Scientist: The target is an N-acetyltransferase from unclassified Salinibacterium: MHDVNPLQHSTADVAATASIAATARIWHYAQVRENAVIGENCVIGRGAYVGTGVDVGDNCKIQNYALVYEPATLGRGVFIGPAVVLTNDHFPRAINADGSVKSADDWMPVGVDIREGASIGANSTCIAPLVIGRWALVGAGSVVVKDVPDFALVVGSPARRIGWVGTAGHPLTQTSPGHWECPVTGARYQETATDLLIEVQDS

The starting antibody Fv, with heavy (HC) and light (LC) chains each numbered sequentially, is: VH: EVQLVESGGGLVQPGGSLRLSCAASGFTLSSYWMHWVRQAPGKGLEWVAKILPNQGLTYYADSVKGRFTISADTSKNTAYLQMNSLRAEDTAVYYCSRADKDVSARTLAYWGQGTLVTVSS VL: DIQMTQSPSSLSASVGDRVTITCRASQDGVRLVAWYQQKPGKAPKLLIYSATSLLSGVPSRFSGSRSGTDFTLTISSLQPEDFATYYCQQGYDFRPFTFGQGTKVEIK

Modelled complex:
Amino acid sequence: MHDVNPLQHSTADVAATASIAATARIWHYAQVRENAVIGENCVIGRGAYVGTGVDVGDNCKIQNYALVYEPATLGRGVFIGPAVVLTNDHFPRAINADGSVKSADDWMPVGVDIREGASIGANSTCIAPLVIGRWALVGAGSVVVKDVPDFALVVGSPARRIGWVGTAGHPLTQTSPGHWECPVTGARYQETATDLLIEVQDS
Amino acid sequence: EVQLVESGGGLVQPGGSLRLSCAASGFTLSSYWMHWVRQAPGKGLEWVAKILPNQGLTYYADSVKGRFTISADTSKNTAYLQMNSLRAEDTAVYYCSRADKDVSARTLAYWGQGTLVTVSS
Amino acid sequence: DIQMTQSPSSLSASVGDRVTITCRASQDGVRLVAWYQQKPGKAPKLLIYSATSLLSGVPSRFSGSRSGTDFTLTISSLQPEDFATYYCQQGYDFRPFTFGQGTKVEIK
Repeated sequence: MHDVNPLQHSTADVAATASIAATARIWHYAQVRENAVIGENCVIGRGAYVGTGVDVGDNCKIQNYALVYEPATLGRGVFIGPAVVLTNDHFPRAINADGSVKSADDWMPVGVDIREGASIGANSTCIAPLVIGRWALVGAGSVVVKDVPDFALVVGSPARRIGWVGTAGHPLTQTSPGHWECPVTGARYQETATDLLIEVQDS
Repeated sequence: EVQLVESGGGLVQPGGSLRLSCAASGFTLSSYWMHWVRQAPGKGLEWVAKILPNQGLTYYADSVKGRFTISADTSKNTAYLQMNSLRAEDTAVYYCSRADKDVSARTLAYWGQGTLVTVSS
Repeated sequence: DIQMTQSPSSLSASVGDRVTITCRASQDGVRLVAWYQQKPGKAPKLLIYSATSLLSGVPSRFSGSRSGTDFTLTISSLQPEDFATYYCQQGYDFRPFTFGQGTKVEIK
């Protein structure tokens, strides 16, 4: 039985060994498993699941019914859309090849690492093992099977990069070969290698 | 009881090859991340490679990529590190280690005693 | 890859002293840091996982903390058995784990 916390709804199932920042808000029927770490100002939506030992950085939003299976990590400012699944079993089976029931000793979770500022659109599935780069945007309904570069905009099943996005989340427009700009903020970005984009810092 | 016993270290000339073994007991090796970590004399720890045998996943440090191969033989409950094109800077004590499912898959909770590899002419 | 810069490289202390060791991550958002103790001729021993969590059986005088990209191992009252080398390790990027350079804690 948890003590009353005004930011944790009474229907949420928060394990006693979870480390939850005082500013984190946990909504109806969410489950936060043992030893999970939830950073400052996070929002854990209705019915969302945060697995054992999952690390959630500051300022994350995990929307309703998202499933964040261990050993996933979320950097600061990550957005996980509603009904997103981060998988953790690379070769899922209910039974071993000999017919015996697969137990915890028969497999080990692998995780999805989502870097700072990235956003995963509603109803997407991210197939572990996987790295989603900083400020990347995964379009809703995507199935991501390969690492996503920083600032990449990926969509589809299987997801493919169709462009770049800036930190404001808007698609970038190409201003010259290897040079990109946010049409809303004017921020500039430069390709430094194949599939490698960085933000250009002006003085 | 979880135990890891490394073997196969020794003296080898530059450009030579050596295979290290990590015999595991008290658990089924094929379903755990198994790591190699090395420590040059008087130096710090350096992660080398890891394998998750039943999922066919392997990862290597850049310093050994292309020269070292991590593998496992599930029938012998043993992990291996095949080291080719050895260099003087590969001289180190090599530790085998296992991740822990209950604490964190991202830490090295169990360690063997280490085996010394010396690369010298 | 994520670099872990550990300081100091060595320190001298007396039994009963409060000892603090710092490890700085090269990237923002790194939170999964482990601390290890290693005595001469022995394998490393896990003390702290996930930056602040004390492994069962490790004395309560050990603690870990995080402030931004800085991670700290603290020994509140140094004991004779605590003279050893300490390493931090990042596990945020699970593919290439990386260690700090180590901090040798010596008797004064």

Colleague: All structures and binding outcomes here are model predictions, so experiments might show something different.

Scientist: What happens with HC R106S? The arginine, in CDR-H3, hydrogen-bonds to the backbone of target P71.

Colleague: The candidate is a poorer predicted binder, so the starting design remains the incumbent. The model cannot place it reliably. Serine is probably too short to reach the backbone that arginine contacts.

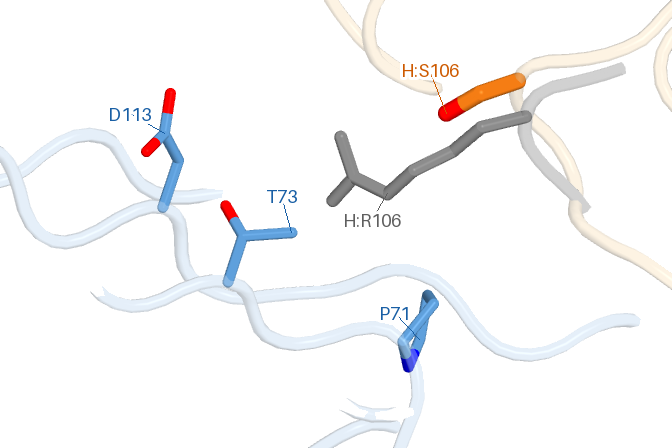
HC R106S beside target P71, T73 and D113, with the old side chain gray, the new one orange and target residues blue. Throughout, dashed lines are the polar contacts of just the one model drawn; the text goes by what most predictions agree on, which may be fewer bonds.

Scientist: And HC A99V, also in CDR-H3? The alanine only grazes target M108.

Colleague: That is computed to be favorable, and the candidate becomes the incumbent. Valine rests against target M108, and its two extra methyl groups plausibly fill space beside that nonpolar side chain.

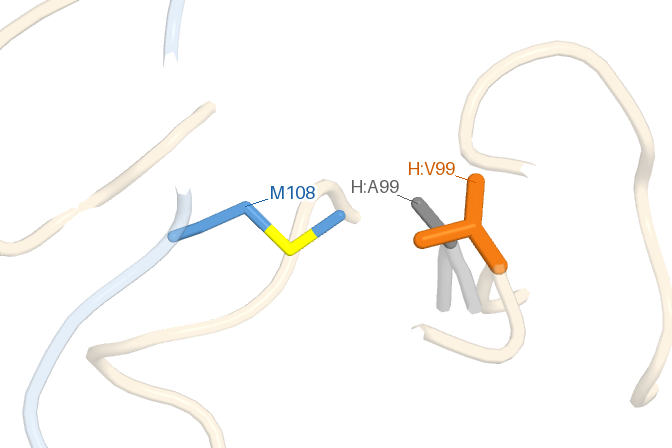
HC A99V with target M108.

Scientist: What about HC N54R + LC F94D? The CDR-H2 asparagine hydrogen-bonds to the backbone of target D106, and the CDR-L3 phenylalanine lies against target G111 and P129.

Colleague: Predicted affinity is far lower, and neither substitution is kept. There is no dependable structure to inspect. Putting a carboxylate against glycine and proline could be costly, as could crowding in an arginine, but this pair does not separate the effects.

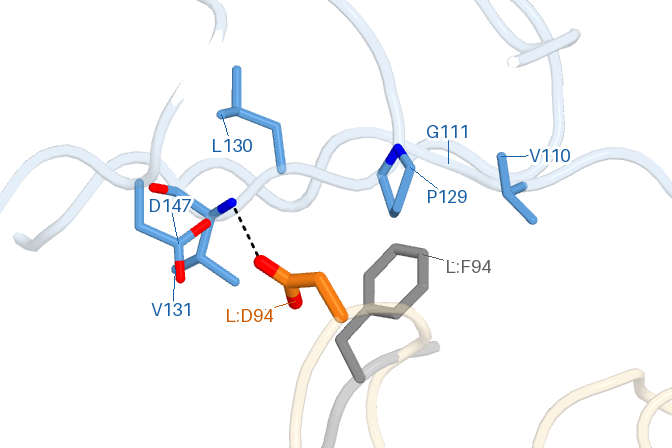
LC F94D near target G111, P129 and V131.

Scientist: HC K101, in CDR-H3, hydrogen-bonds to the backbones of target A104 and W107 and leans on M108. How does HC K101S fare?

Colleague: It is much less likely to bind, by the model, so lysine stays. The candidate's placement is uncertain. Lysine seems to do two jobs that serine cannot: its amino group reaches backbone carbonyls around the end of a short helix, while its hydrocarbon stem covers the methionine.

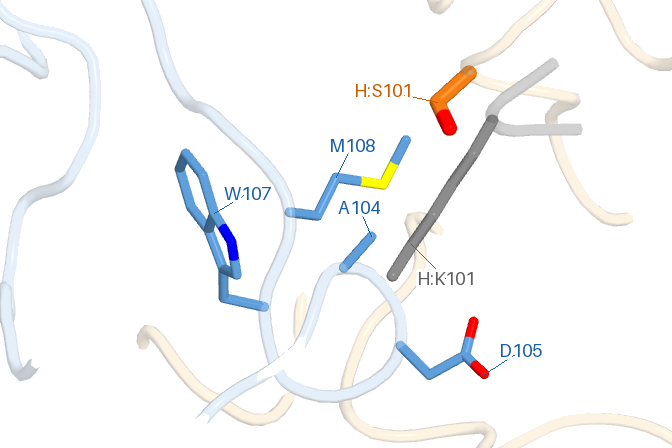
HC K101S with target A104, D105, W107 and M108.

Scientist: What does LC F94Y do, where the phenylalanine meets target G111 and P129?

Colleague: The predicted effect is negative, and the incumbent stands. Tyrosine keeps target G111 and trades P129 for D113 and V131. Those contacts do not clearly explain the result, though the added hydroxyl may be awkward to accommodate on this largely nonpolar patch.

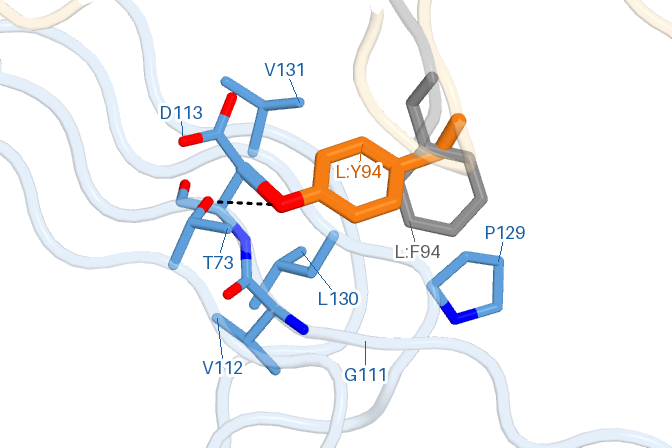
LC F94Y among target G111, D113, P129 and V131.

Scientist: How about LC Y92E? This CDR-L3 tyrosine sits against target T73.

Colleague: It is computed to be unfavorable and is dropped, with no trustworthy placement to show new contacts. Glutamate gives up the ring's broad surface and brings negative charge near target D55 and D113, which may repel it.

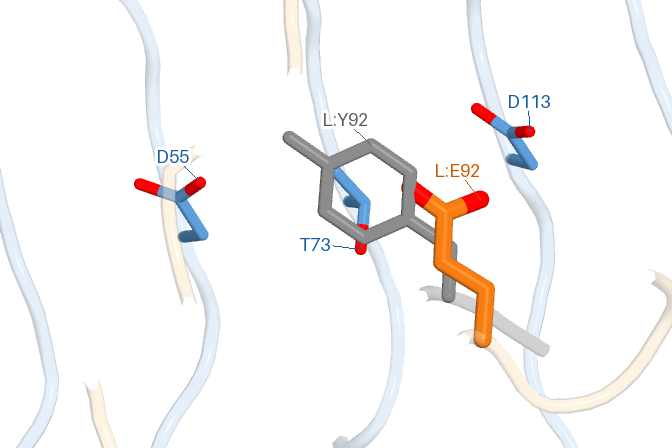
LC Y92E with target D55, T73 and D113.

Scientist: Then what of LC L32Y + Y92K? The CDR-L1 leucine contacts target D55, and the tyrosine contacts target T73.

Colleague: This candidate is a far poorer predicted binder, so both original residues remain. Its binding geometry is unresolved. A ring at LC 32 might be too bulky, and losing the ring at LC 92 might again matter. Either way, adding positive charge near the aspartates is not enough to carry this pair.

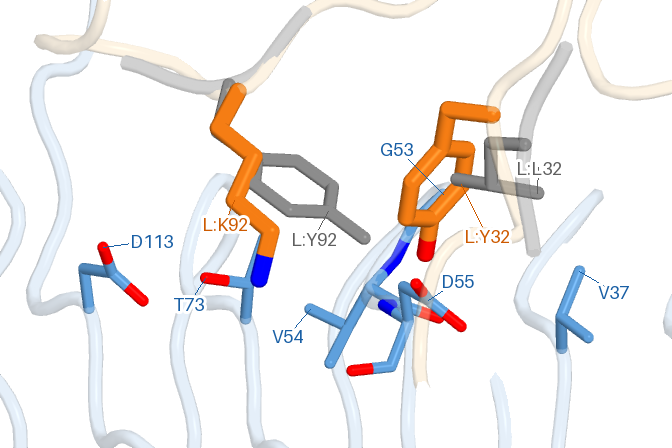
LC L32Y + Y92K laid onto the earlier design's pose, with target V37, D55, T73 and D113.

Scientist: What comes of HC R106D + LC F94Q? In the incumbent, the arginine hydrogen-bonds to the backbones of target P71 and A72, and the phenylalanine covers target G111 and P129.

Colleague: Predicted affinity is essentially unchanged, and the incumbent is retained. Aspartate makes no consistent target contact, while glutamine hydrogen-bonds to the backbone of target G111 and still touches P129. A gain at LC 94 may offset a loss at HC 106, but neither substitution is seen alone.

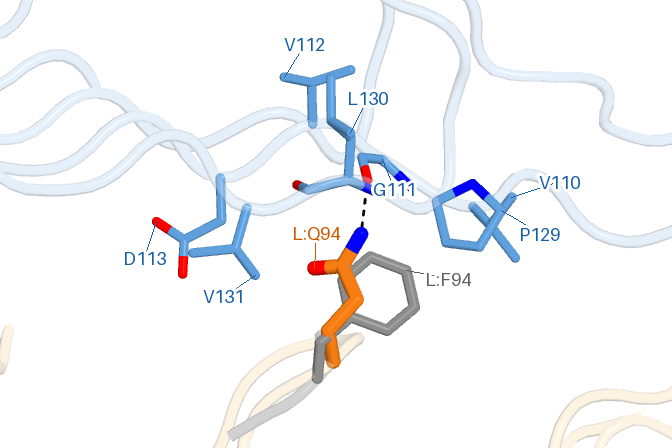
LC F94Q near target G111, D113 and P129.

Scientist: LC R95, in CDR-L3, lies close to target R115, another positive charge. What is the effect of LC R95V?

Colleague: The predicted effect is strongly negative, so arginine stays. The model settles on no clear arrangement, and the old contact does not explain the loss, since removing repulsion should help. The arginine may support the loop's shape or be attracted to nearby target D113.

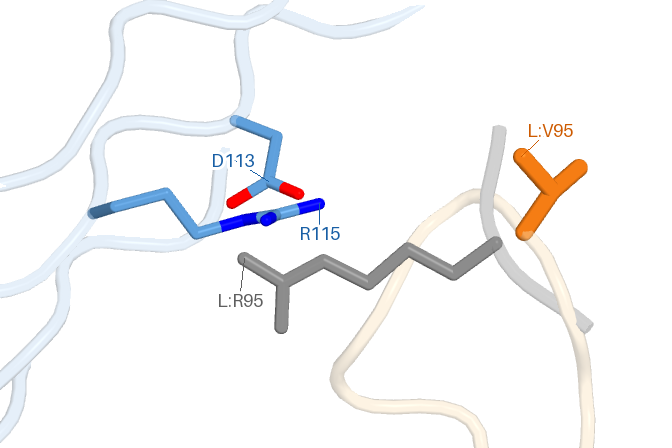
LC R95V with target D113 and R115.

Scientist: And LC R31T in CDR-L1? That arginine forms salt bridges with target D55 and D58, lies along D55 and G57, and hydrogen-bonds to the V56 backbone.

Colleague: By the model, the candidate is far less likely to bind, and it is set aside. Its contacts cannot be assigned with confidence. Threonine has neither the charge nor the reach of arginine, so it presumably loses most of that network on the acidic loop.

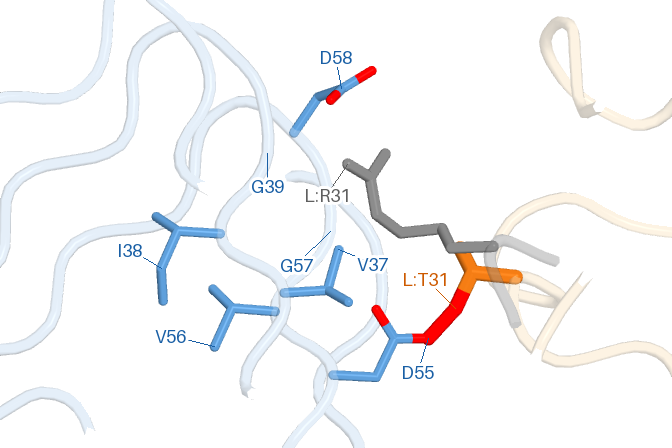
LC R31T beside target D55, V56, G57 and D58.

Scientist: How does HC R106H do, given the arginine's backbone hydrogen bonds to target P71 and A72?

Colleague: Predicted affinity is lower, leaving the incumbent in place. Histidine just brushes target P71. It can donate hydrogen bonds, but is probably too short and rigid to make these ones.

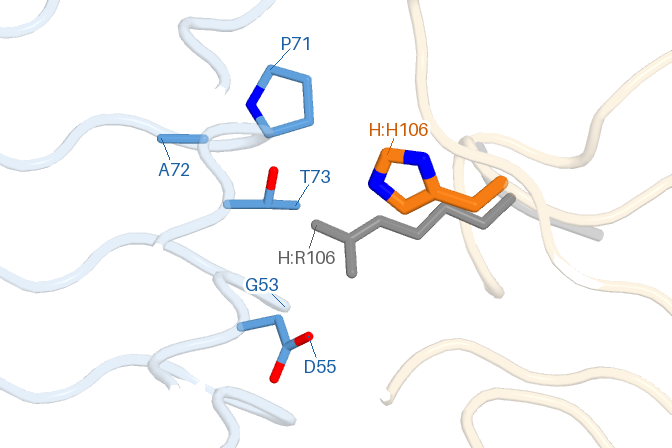
HC R106H with target P71, A72 and T73.

Scientist: What about LC F94I, replacing the ring that rests on target G111 and P129?

Colleague: This is a far better predicted binder and becomes the incumbent, carrying HC A99V with it. Isoleucine sits against target D113. Elsewhere, HC Q55 gains contact with target V110, LC Y92 gains a hydrogen bond to target D55, and HC R106 bonds to the backbone of target G53 instead of P71. The smaller, branched side chain may let both chains settle differently, so the benefit need not be local.

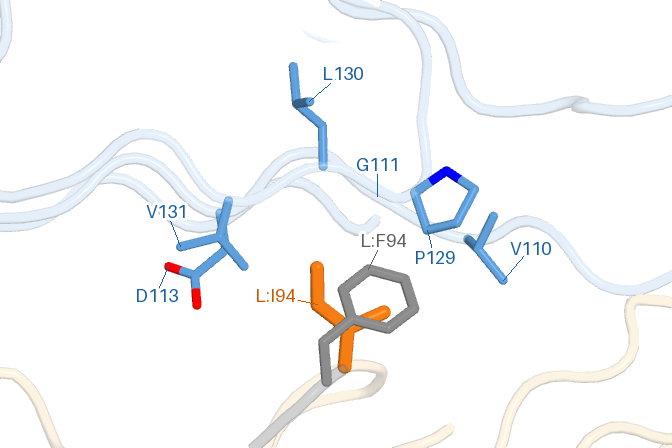
LC F94I among target V110, G111, D113 and P129.

Scientist: What happens with HC N54E + Q55V in CDR-H2? The asparagine now only skims target F91 and D106. The glutamine contacts target F91 and V110 and hydrogen-bonds to the M108 backbone.

Colleague: The predicted effect is positive, and both substitutions enter the incumbent. Glutamate has only glancing contacts with target F91, D106, W107 and M108, while valine nestles against target H90. HC L52 gains contact with target M108 as HC V99 loses it. Nonpolar repacking may outweigh the lost hydrogen bond, but neither substitution can be credited alone.

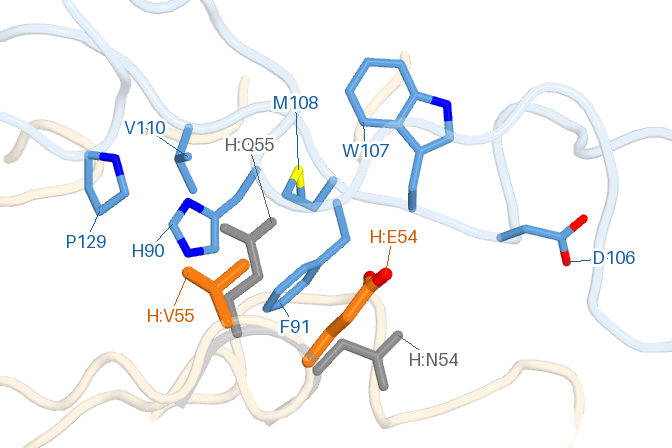
HC N54E + Q55V with target H90, F91, D106 and M108.

Scientist: And HC R106H on this incumbent, where the arginine hydrogen-bonds to the backbone of target G53?

Colleague: It is computed to be unfavorable here too, and arginine is kept. Histidine makes marginal contact with target P71 and T73. LC L32 also loses its packing against target V37, as does LC Y92 against target D55. The arginine's reach may help keep the neighboring light chain seated.

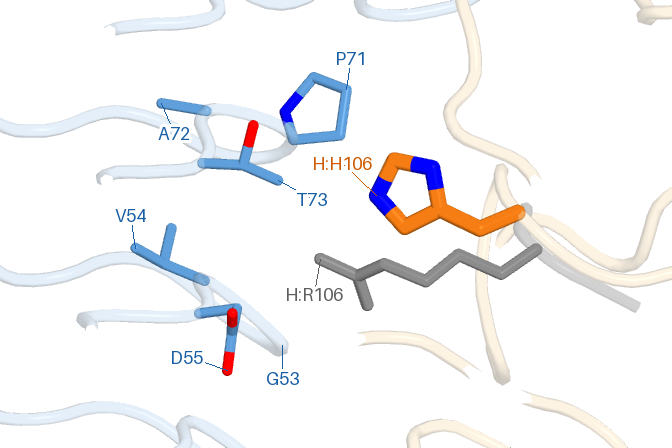
HC R106H near target G53, D55, P71 and T73.

Scientist: Which design comes out best overall?

Colleague: The one with HC N54E + Q55V + A99V and LC F94I. It is a far better predicted binder than the start, and its interface is modelled with confidence. Its sequence is: VH: EVQLVESGGGLVQPGGSLRLSCAASGFTLSSYWMHWVRQAPGKGLEWVAKILPEVGLTYYADSVKGRFTISADTSKNTAYLQMNSLRAEDTAVYYCSRVDKDVSARTLAYWGQGTLVTVSS VL: DIQMTQSPSSLSASVGDRVTITCRASQDGVRLVAWYQQKPGKAPKLLIYSATSLLSGVPSRFSGSRSGTDFTLTISSLQPEDFATYYCQQGYDIRPFTFGQGTKVEIK

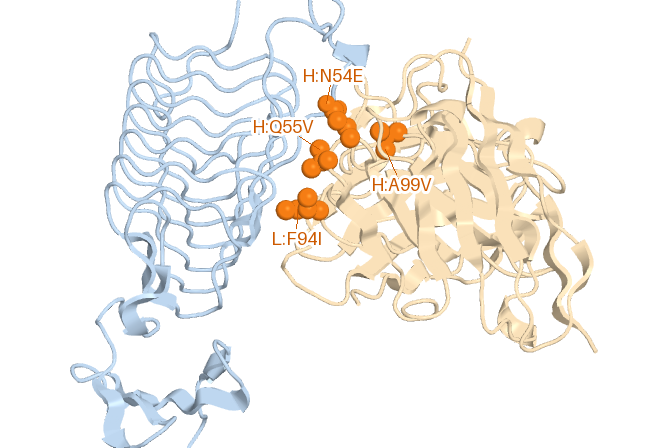
The whole final complex, with the target pale blue, the binder pale orange and the side chains that differ from the start as orange spheres.

Scientist: So what does this target want from a binder?

Colleague: The predictions favor long, positive side chains at particular sites: LC R31 on the loop around target D55, HC K101 at the backbones of target A104 and W107, and LC R95, which in the final design forms a salt bridge with target D113. Shortening any of these to the neutral residue tried carries a large predicted cost. At HC 106, arginine is preferred to serine or histidine, although aspartate is tolerated alongside LC F94Q.

They also favor compact nonpolar side chains, above all isoleucine over either aromatic ring at LC 94. Valine is favored over alanine at HC 99, though its contact does not persist, and valine suits HC 55 when paired with HC E54. Target M108 ends up surrounded by HC W33, L52 and K101, while LC L32 and Y92 flank target D55.

The predictions argue against glutamate at LC 92, against the pairs HC N54R + LC F94D and LC L32Y + Y92K, and against removing an arginine merely because a like charge lies nearby.